The chemical problem at this site was how to cover a patch of aromatic and aliphatic side chains while also accommodating the lysines, arginine and acidic residues around it. The target was a cytochrome c domain-containing protein, and the binder was a helical minibinder of 83 residues. All structures and binding changes here were predicted by computer, not observed in an experiment.

Target sequence: MKKIVSLSLIVGALCTMFASESPEELATKKCGECHLMGAITKEKLDNMKAPPYWAIAKKARERYENEEDKISYIIDYALHPSEDKMLFPVDTKQKFGVMPSLEGKVTAEEIRKISTYILEKKF

Starting binder: GLLTIQDARDVLDEFKDEMDPDLADKIRWIINMIADDEDDPDQTPAEIQEQLRQAMRVILELAIKNGLPMSRKSRELAAITFQ

The predicted pose of the binder on its target:
Amino acid sequence: MKKIVSLSLIVGALCTMFASESPEELATKKCGECHLMGAITKEKLDNMKAPPYWAIAKKARERYENEEDKISYIIDYALHPSEDKMLFPVDTKQKFGVMPSLEGKVTAEEIRKISTYILEKKF
Amino acid sequence: GLLTIQDARDVLDEFKDEMDPDLADKIRWIINMIADDEDDPDQTPAEIQEQLRQAMRVILELAIKNGLPMSRKSRELAAITFQ
Repeated sequence: MKKIVSLSLIVGALCTMFASESPEELATKKCGECHLMGAITKEKLDNMKAPPYWAIAKKARERYENEEDKISYIIDYALHPSEDKMLFPVDTKQKFGVMPSLEGKVTAEEIRKISTYILEKKF
Repeated sequence: GLLTIQDARDVLDEFKDEMDPDLADKIRWIINMIADDEDDPDQTPAEIQEQLRQAMRVILELAIKNGLPMSRKSRELAAITFQ
């Protein structure tokens, strides 16, 4: 029996397990065009059209105590945005406006992965 | 050394007229949000320090790159920021 065949099968299974995008990669791809992601830099500030992720996470934590409510809020706002759902003060609403809806462009499951990531990340 | 919210506001005020007004307003907005984070139990002092350092780095690097005169306080803050 060739041990090389067994090792190849194990490596193949591990590669399959790691084929999916990380939550950070998914967030950058789906949201990073407008939202500041990661470190604060001049380039990112020049391109910032929406609040940074850590500001969104902060507002969700201030409003909701349990994790699922925070995640559900972010999903609902991303798919069905409106000014009355925004958790920011009036001046922030005026600066950035209401997010365009991601319905049909990003799935609720993708937004859940992103939301879990930004709520766990402490910048 | 420790950076404070007031340090960041002072550095911004010193240089805001020498930068793009939109960039200055975004940095002001960021500093205000970091200030709100000081009371957040999920934020550590180290995380707040890193955010302040990053925001101040943007201002101070622009000032240095453009050869702008810097106050003694801003030069001291640059030494802390770039550590």

Each mutant was made from the current lead, initially the starting binder, and compared with it. Mutations always refer to the binder.

Given Glu47Asp/Val58His, predicted binding dropped sharply. Both positions lay on helix 3, Glu47 against target Lys122 and Phe123, and Val58 against target Thr41, Lys42 and Leu45. The mutant had no reliable bound pose. A larger, polar histidine may have fitted poorly in valine's place, but neither mutation was tested alone.

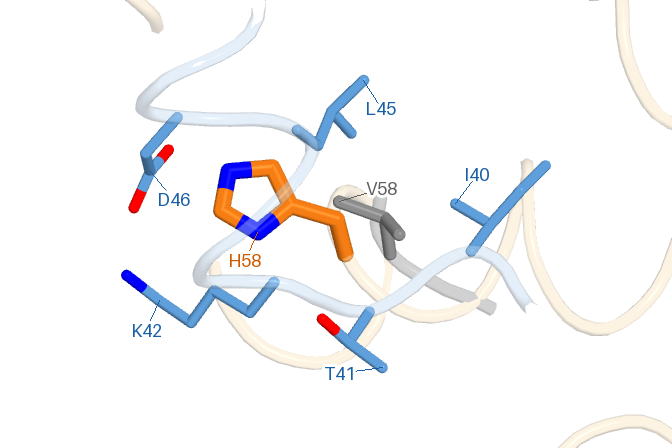
Val58His, with the old side chain gray, the new one orange, and target residues including Thr41, Lys42 and Leu45 blue. Dashes in these pictures mark polar contacts in a single prediction; the description keeps to bonds found in a majority of the models.

The binder was altered by Ile27Tyr/Gln54Ile, and its modelled grip loosened greatly. Ile27 on helix 2 had touched target Leu45, while Gln54 on helix 3 had rested on target Ala39 and Ile40 and hydrogen-bonded to the latter's backbone. No dependable complex emerged. Tyrosine's bulk and isoleucine's inability to make that bond were both plausible causes.

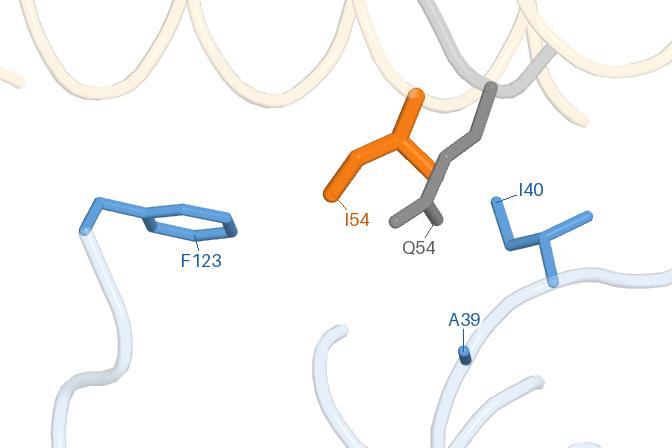
Gln54Ile beside target Ala39, Ile40 and Phe123.

Glu47Ser/Gln54Glu left predicted binding about unchanged and was not kept. Ser47 still reached target Phe123, though no longer Lys122. Glu54, nearly the same shape as glutamine, preserved both the packing and the hydrogen bond.

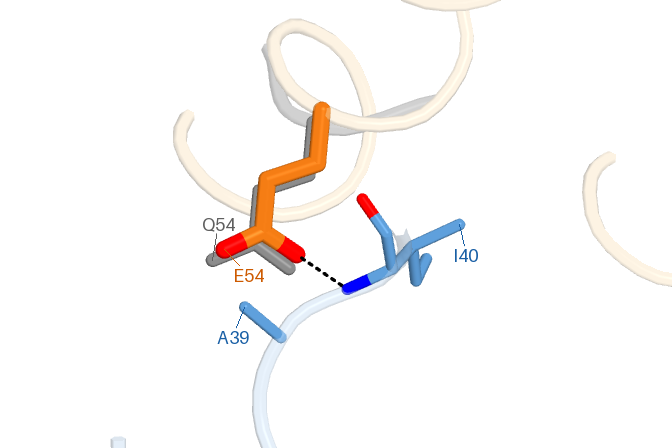
Gln54Glu beside target Ala39 and Ile40.

With Lys26Phe/Val58Ile, computed binding fell steeply. Lys26 on helix 2 had hydrogen-bonded to the backbone of target Leu45, Asp46 and Met48, at the end of a helix, where free carbonyls suit an ammonium group. Phenylalanine cannot donate such bonds. However, the mutant could not be placed with confidence, and the extra bulk at position 58 may also have mattered.

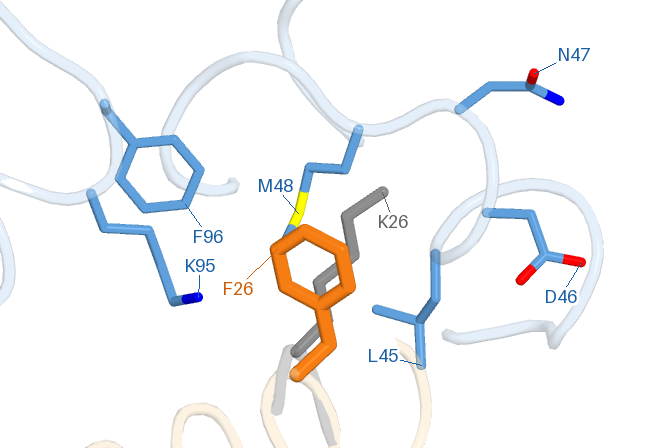
Lys26Phe near target Leu45, Asp46, Met48, Lys95 and Phe96.

The binder was given Trp29Leu/Gln54Ile, which loosened its predicted grip. Trp29 on helix 2 had spanned target Pro51, Pro52, Phe88, Thr92, Lys95 and Phe96, hydrogen-bonding to Thr92. Leucine reached only Lys95 and Phe96 of that set, and Ile54 lost target Ala39 and the backbone bond to Ile40. New salt bridges from binder Asp22 and Arg28 apparently did not compensate.

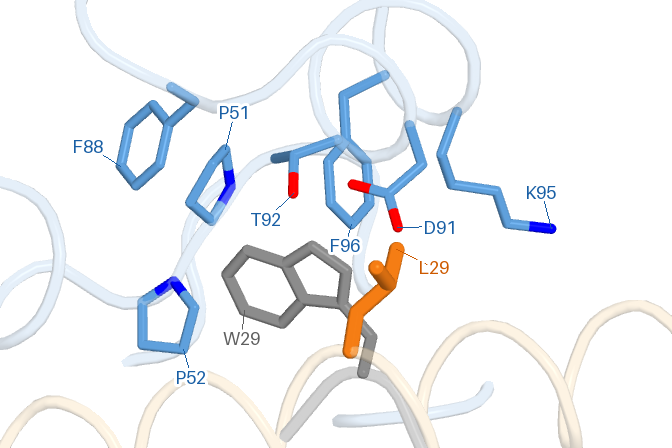
Trp29Leu among target Pro51, Pro52, Phe88, Thr92, Lys95 and Phe96.

Met33Val left expected binding much as it was, so the current lead stayed. Either side chain at this helix 2 position rested on target Trp54, suggesting that one modest hydrophobic contact had replaced another.

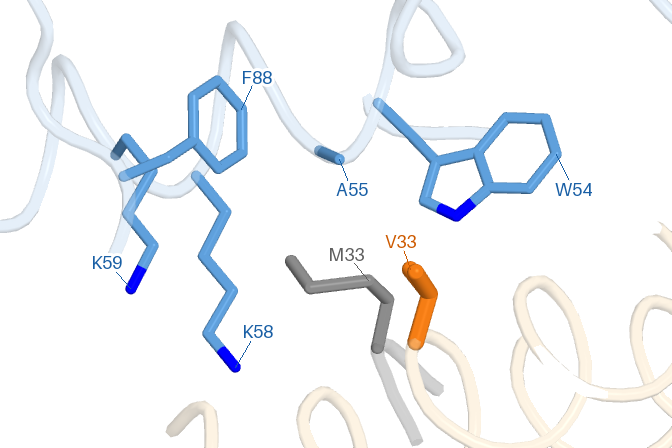
Met33Val near target Trp54, Ala55 and Lys58.

Given Gln51Phe, predicted binding stayed level, and the mutation was not kept. On helix 3, the ring retained glutamine's contact with target Phe123 and added target Ile40 and Trp54, while binder Ile30 came away from target Leu45. The extra packing brought no clear net benefit.

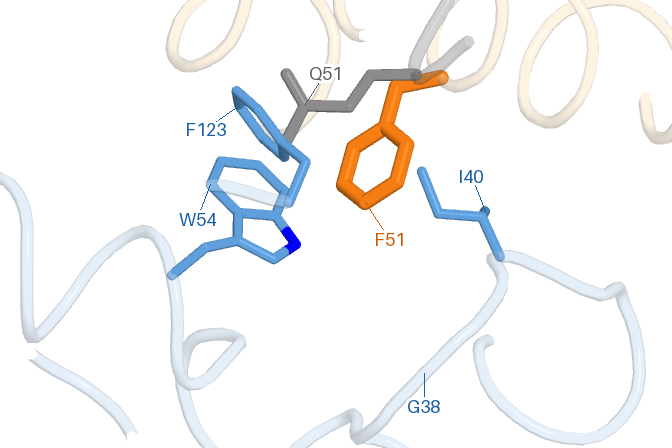
Gln51Phe among target Ile40, Trp54 and Phe123.

The binder was altered by Asp25His/Met33Trp, and its modelled grip tightened, making this mutant the current lead. His25 on helix 2 gave up a salt bridge to target Lys95 and found no steady partner. Where methionine had touched only target Trp54, Trp33 also covered target Pro51, Pro52, Ala55 and Phe96 and made a backbone hydrogen bond with Trp54. Binder Trp29 ceded the prolines, lost its bond to target Thr92 and picked up target Asp91. Broad indole rings pack well on prolines and aromatics, so Trp33 was the likelier cause, although it was not isolated.

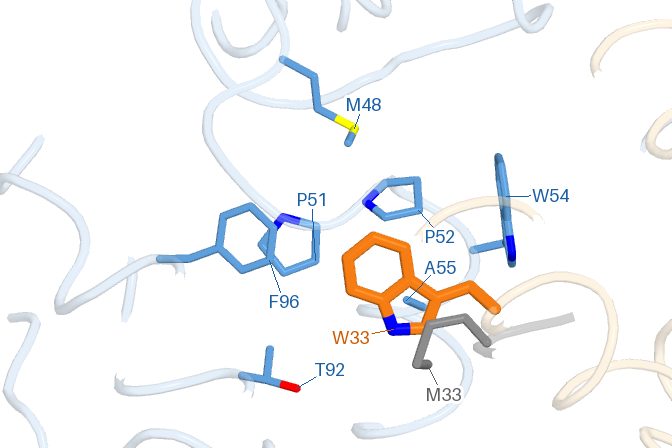
Met33Trp among target Pro51, Pro52, Trp54, Ala55 and Phe96.

Asp42Gln/Gln51Ala strengthened predicted binding, and both mutations were carried forward. In the loop between helices 2 and 3, Gln42 lost aspartate's salt bridge to target Arg61 but stayed against it, adding a backbone hydrogen bond with target Lys122. Gln51 had by then only grazed target Ile40 and Trp54, whereas Ala51 met target Phe123, as did binder Asp37. Binder Asp39 and Asp40 gained salt bridges to target Lys58, so the whole region may have settled more closely.

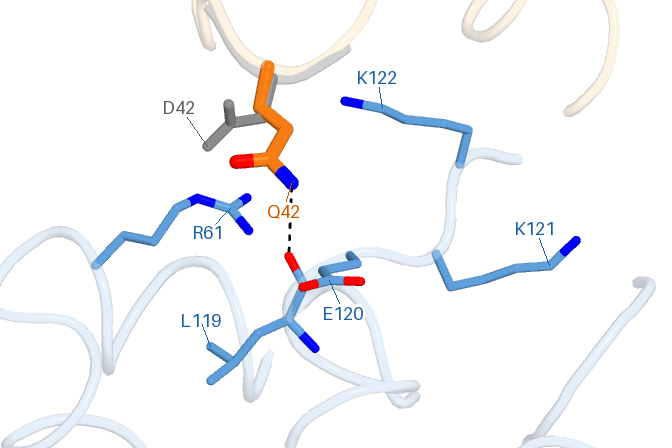
Asp42Gln near target Arg61, Leu119, Glu120 and Lys122.

With Asp40Glu/Ala55Arg, computed binding dropped a long way. Asp40 in the loop had bridged target Lys58 and Arg61, but the longer glutamate held only the arginine. Arg55 on helix 3 pressed on target Ile40, which alanine had scarcely reached, and binder Ile30 gained that residue while losing target Met48 and Pro52. A bulky, charged side chain beside the hydrophobic patch may have disturbed its packing.

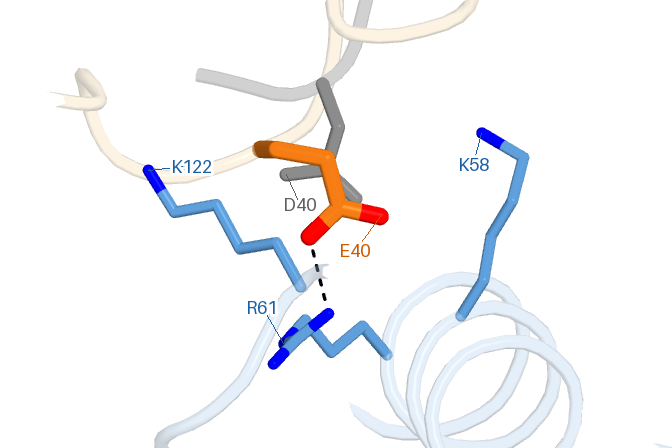
Asp40Glu near target Lys58, Arg61 and Lys122.

The binder received Asp39Phe/Gln42Asn, and its predicted hold slackened. Phe39 lost the loop salt bridge to target Lys58 and made no lasting contact. The shorter Asn42 stayed on target Arg61 without the bond to Lys122. Binder Asp37 paired with target Lys58, seemingly too little to offset these losses.

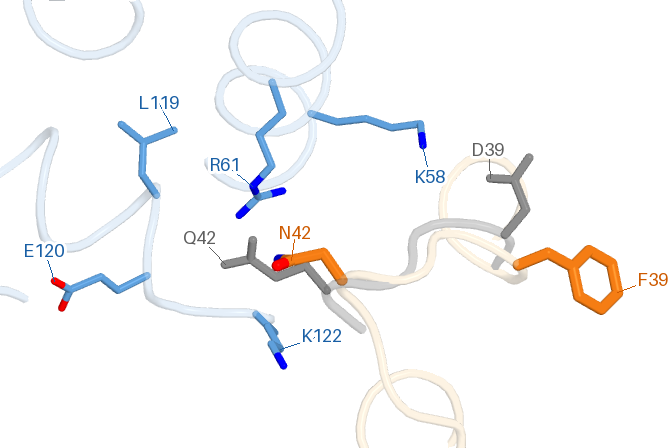
Asp39Phe/Gln42Asn near target Lys58, Arg61 and Lys122.

Asp36Gln/Val58Asp greatly weakened predicted binding. Asp36 on helix 2 had lain against target Lys58 and made a backbone hydrogen bond with it. No trustworthy pose remained to inspect, but forcing a carboxylate into valine's place beside target Leu45 was a likely penalty, since charged groups resist losing their water.

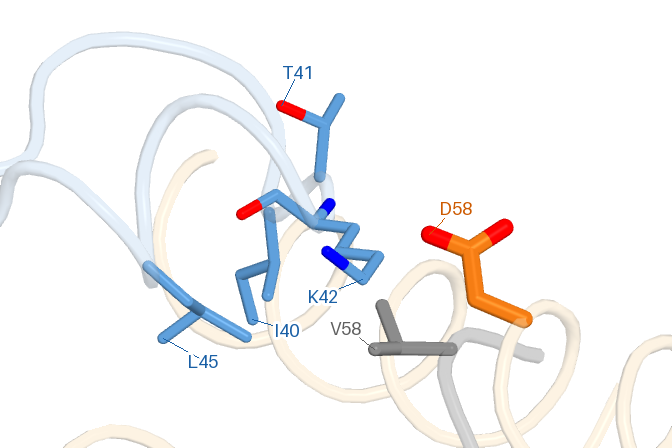
Val58Asp, laid onto the current lead's pose, near target Thr41, Lys42 and Leu45.

Given Ile30Asp, expected binding fell sharply. Ile30 on helix 2 had sat among target Leu45, Met48, Pro52 and Trp54, and the mutant found no convincing way to dock. As a single mutation, this was a strong sign that the pocket disfavored a charge in place of a hydrophobic side chain.

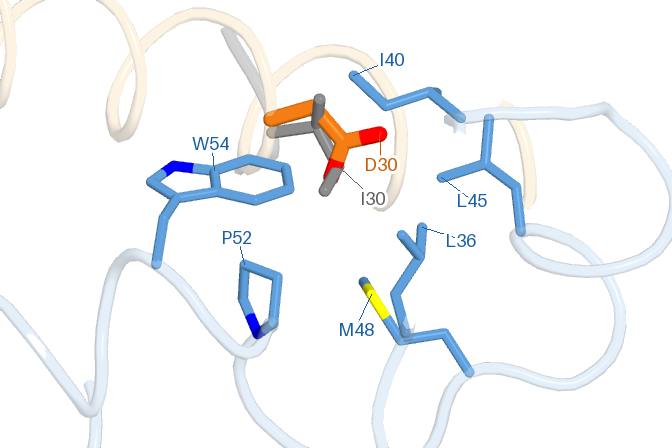
Ile30Asp, laid onto the current lead's pose, among target Leu45, Met48, Pro52 and Trp54.

The binder was altered by Gln42Gly/Ile48Val, and its modelled grip loosened. Gly42 kept the backbone hydrogen bond with target Lys122 but had no side chain to lay against target Arg61. On helix 3, Ile48 had rested on target Phe123, which the shorter valine hardly reached. Binder Asp39 also lost its salt bridge to target Lys58. Trimming both side chains probably left this edge of the interface underpacked.

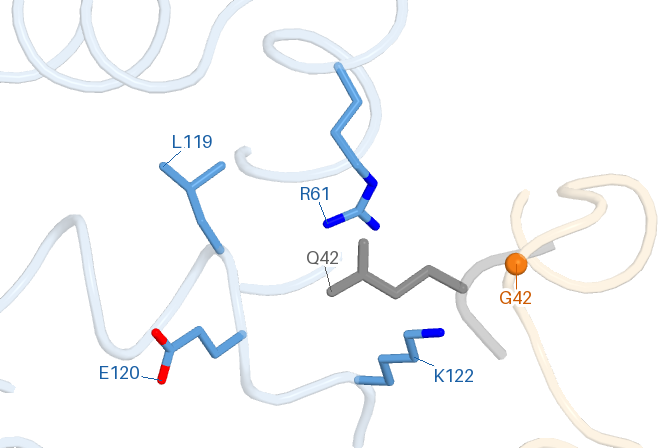
Gln42Gly near target Arg61, Leu119, Glu120 and Lys122.

Glu47Gln strengthened computed binding and became part of the current lead. Gln47 touched target Lys122 and Phe123 just as glutamate had. Nearby, binder Gln43 gained a hydrogen bond to the backbone of target Phe123, while binder Gln42 lost its backbone bond with target Lys122. The contacts alone did not explain the gain, though removing a negative charge near the target chain's terminal carboxylate may have helped. Serine, also neutral, had shown no such benefit, but it was shorter and came with Gln54Glu on an earlier lead.

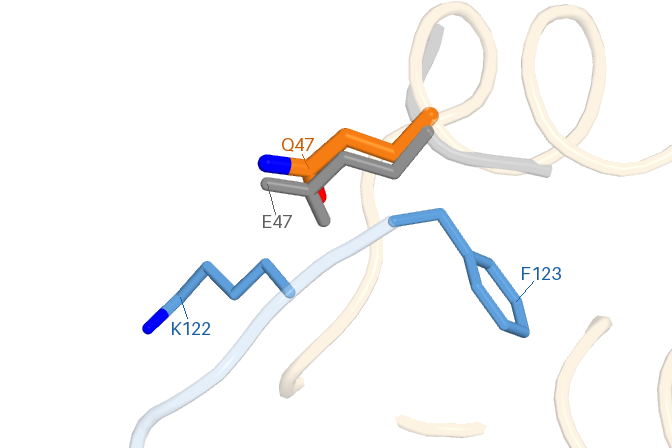
Glu47Gln beside target Lys122 and Phe123.

With Leu23Asn/Lys26Phe, predicted binding dropped steeply. Asn23 on helix 2 traded leucine's contact with target Leu45 for a hydrogen bond to target Asp46. Phe26 lay against target Leu45, Met48, Lys95 and Phe96, but lysine's bonds to the target backbone were gone. Both mutants containing Lys26Phe fared badly, suggesting that added packing could not replace those bonds, although each carried a second mutation.

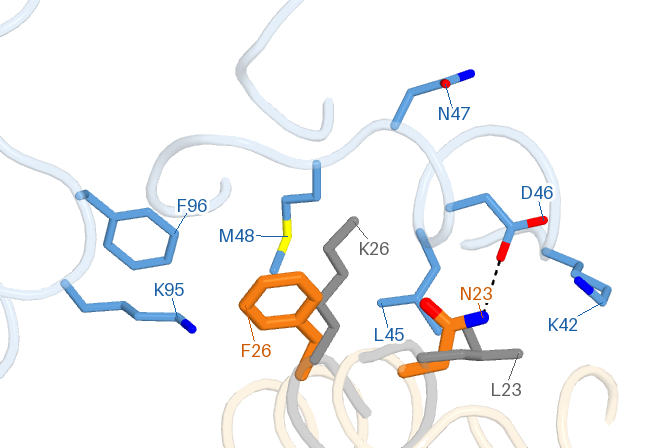
Leu23Asn/Lys26Phe near target Leu45, Asp46, Met48, Lys95 and Phe96.

The binder received Trp29Met, and its expected hold weakened. Methionine retained target Thr92, Lys95 and Phe96 but let go of Asp91. The neighboring binder Trp33 gained target Phe88 while losing target Phe96 and its backbone bond with target Trp54. Taken with the earlier leucine mutant, this implied that the large ring at position 29 both covered surface and helped seat the helix.

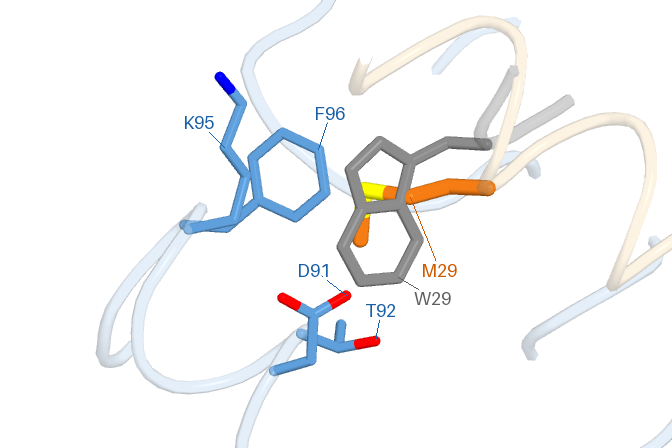
Trp29Met among target Asp91, Thr92, Lys95 and Phe96.

Asp37Gln/Gln54Glu greatly weakened modelled binding. Gln37 on helix 2 kept aspartate's contact with target Phe123 and added packing and a hydrogen bond with target Lys58, while Glu54 again preserved glutamine's contacts. Those local changes did not explain the drop. Farther off, binder Trp29 exchanged target Asp91 and Lys95 for Pro52, and binder Ile30 lost target Met48, so helix 2 may have shifted. Gln54Glu had been tolerated before, but with another partner mutation and another lead, so Asp37Gln could not be blamed alone.

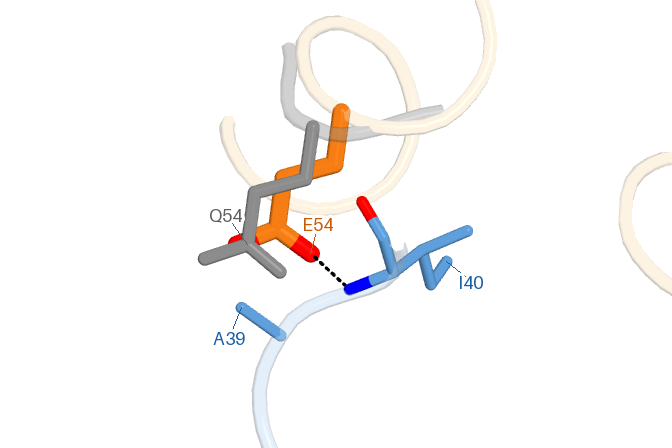
Gln54Glu beside target Ala39 and Ile40.

The best design of the series carried Asp25His/Met33Trp/Asp42Gln/Glu47Gln/Gln51Ala. It was predicted to bind far better than the starting binder, with a confidently modelled interface.

Final binder: GLLTIQDARDVLDEFKDEMDPDLAHKIRWIINWIADDEDDPQQTPAQIQEALRQAMRVILELAIKNGLPMSRKSRELAAITFQ

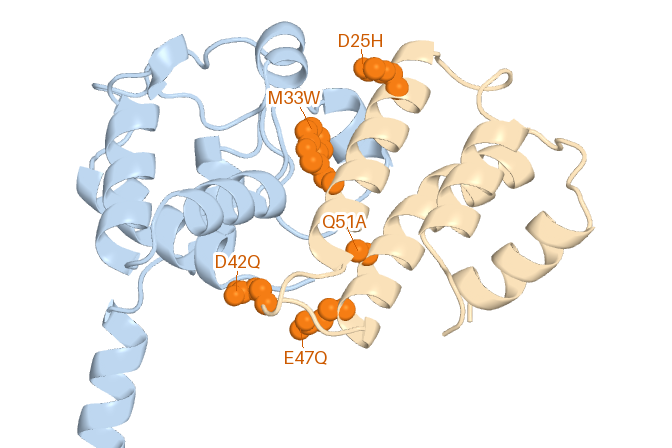
The whole final complex, with the target pale blue, the binder pale orange, and the side chains that differ from the start as orange spheres.

For this target, the predictions favored a hydrophobic core on binder helix 2: tryptophan at 29 against target Thr92, Lys95 and Phe96, isoleucine at 30 among target Leu45, Met48, Pro52 and Trp54, and tryptophan at 33 across target Pro51, Pro52 and Trp54. Beside that core, they favored side chains able to hydrogen-bond to exposed target backbone, as binder Lys26 and Gln54 did, and a compact valine at binder position 58. At the basic edge, the preferred arrangement had loop aspartates, notably binder Asp40, facing target Lys58 and Arg61, glutamines at binder positions 42 and 47 near the end of the target chain, and binder Ile48 and Ala51 against target Phe123.

The clearest things to avoid, judging by single mutations, were a carboxylate at binder position 30 and a smaller side chain at 29. With less certainty, because they came in pairs, the predictions also disfavored an aromatic ring at 26, isoleucine at 54, bulk or charge at 55 and 58, shorter side chains at 42 and 48, and replacement of the binder's aspartates between positions 36 and 40.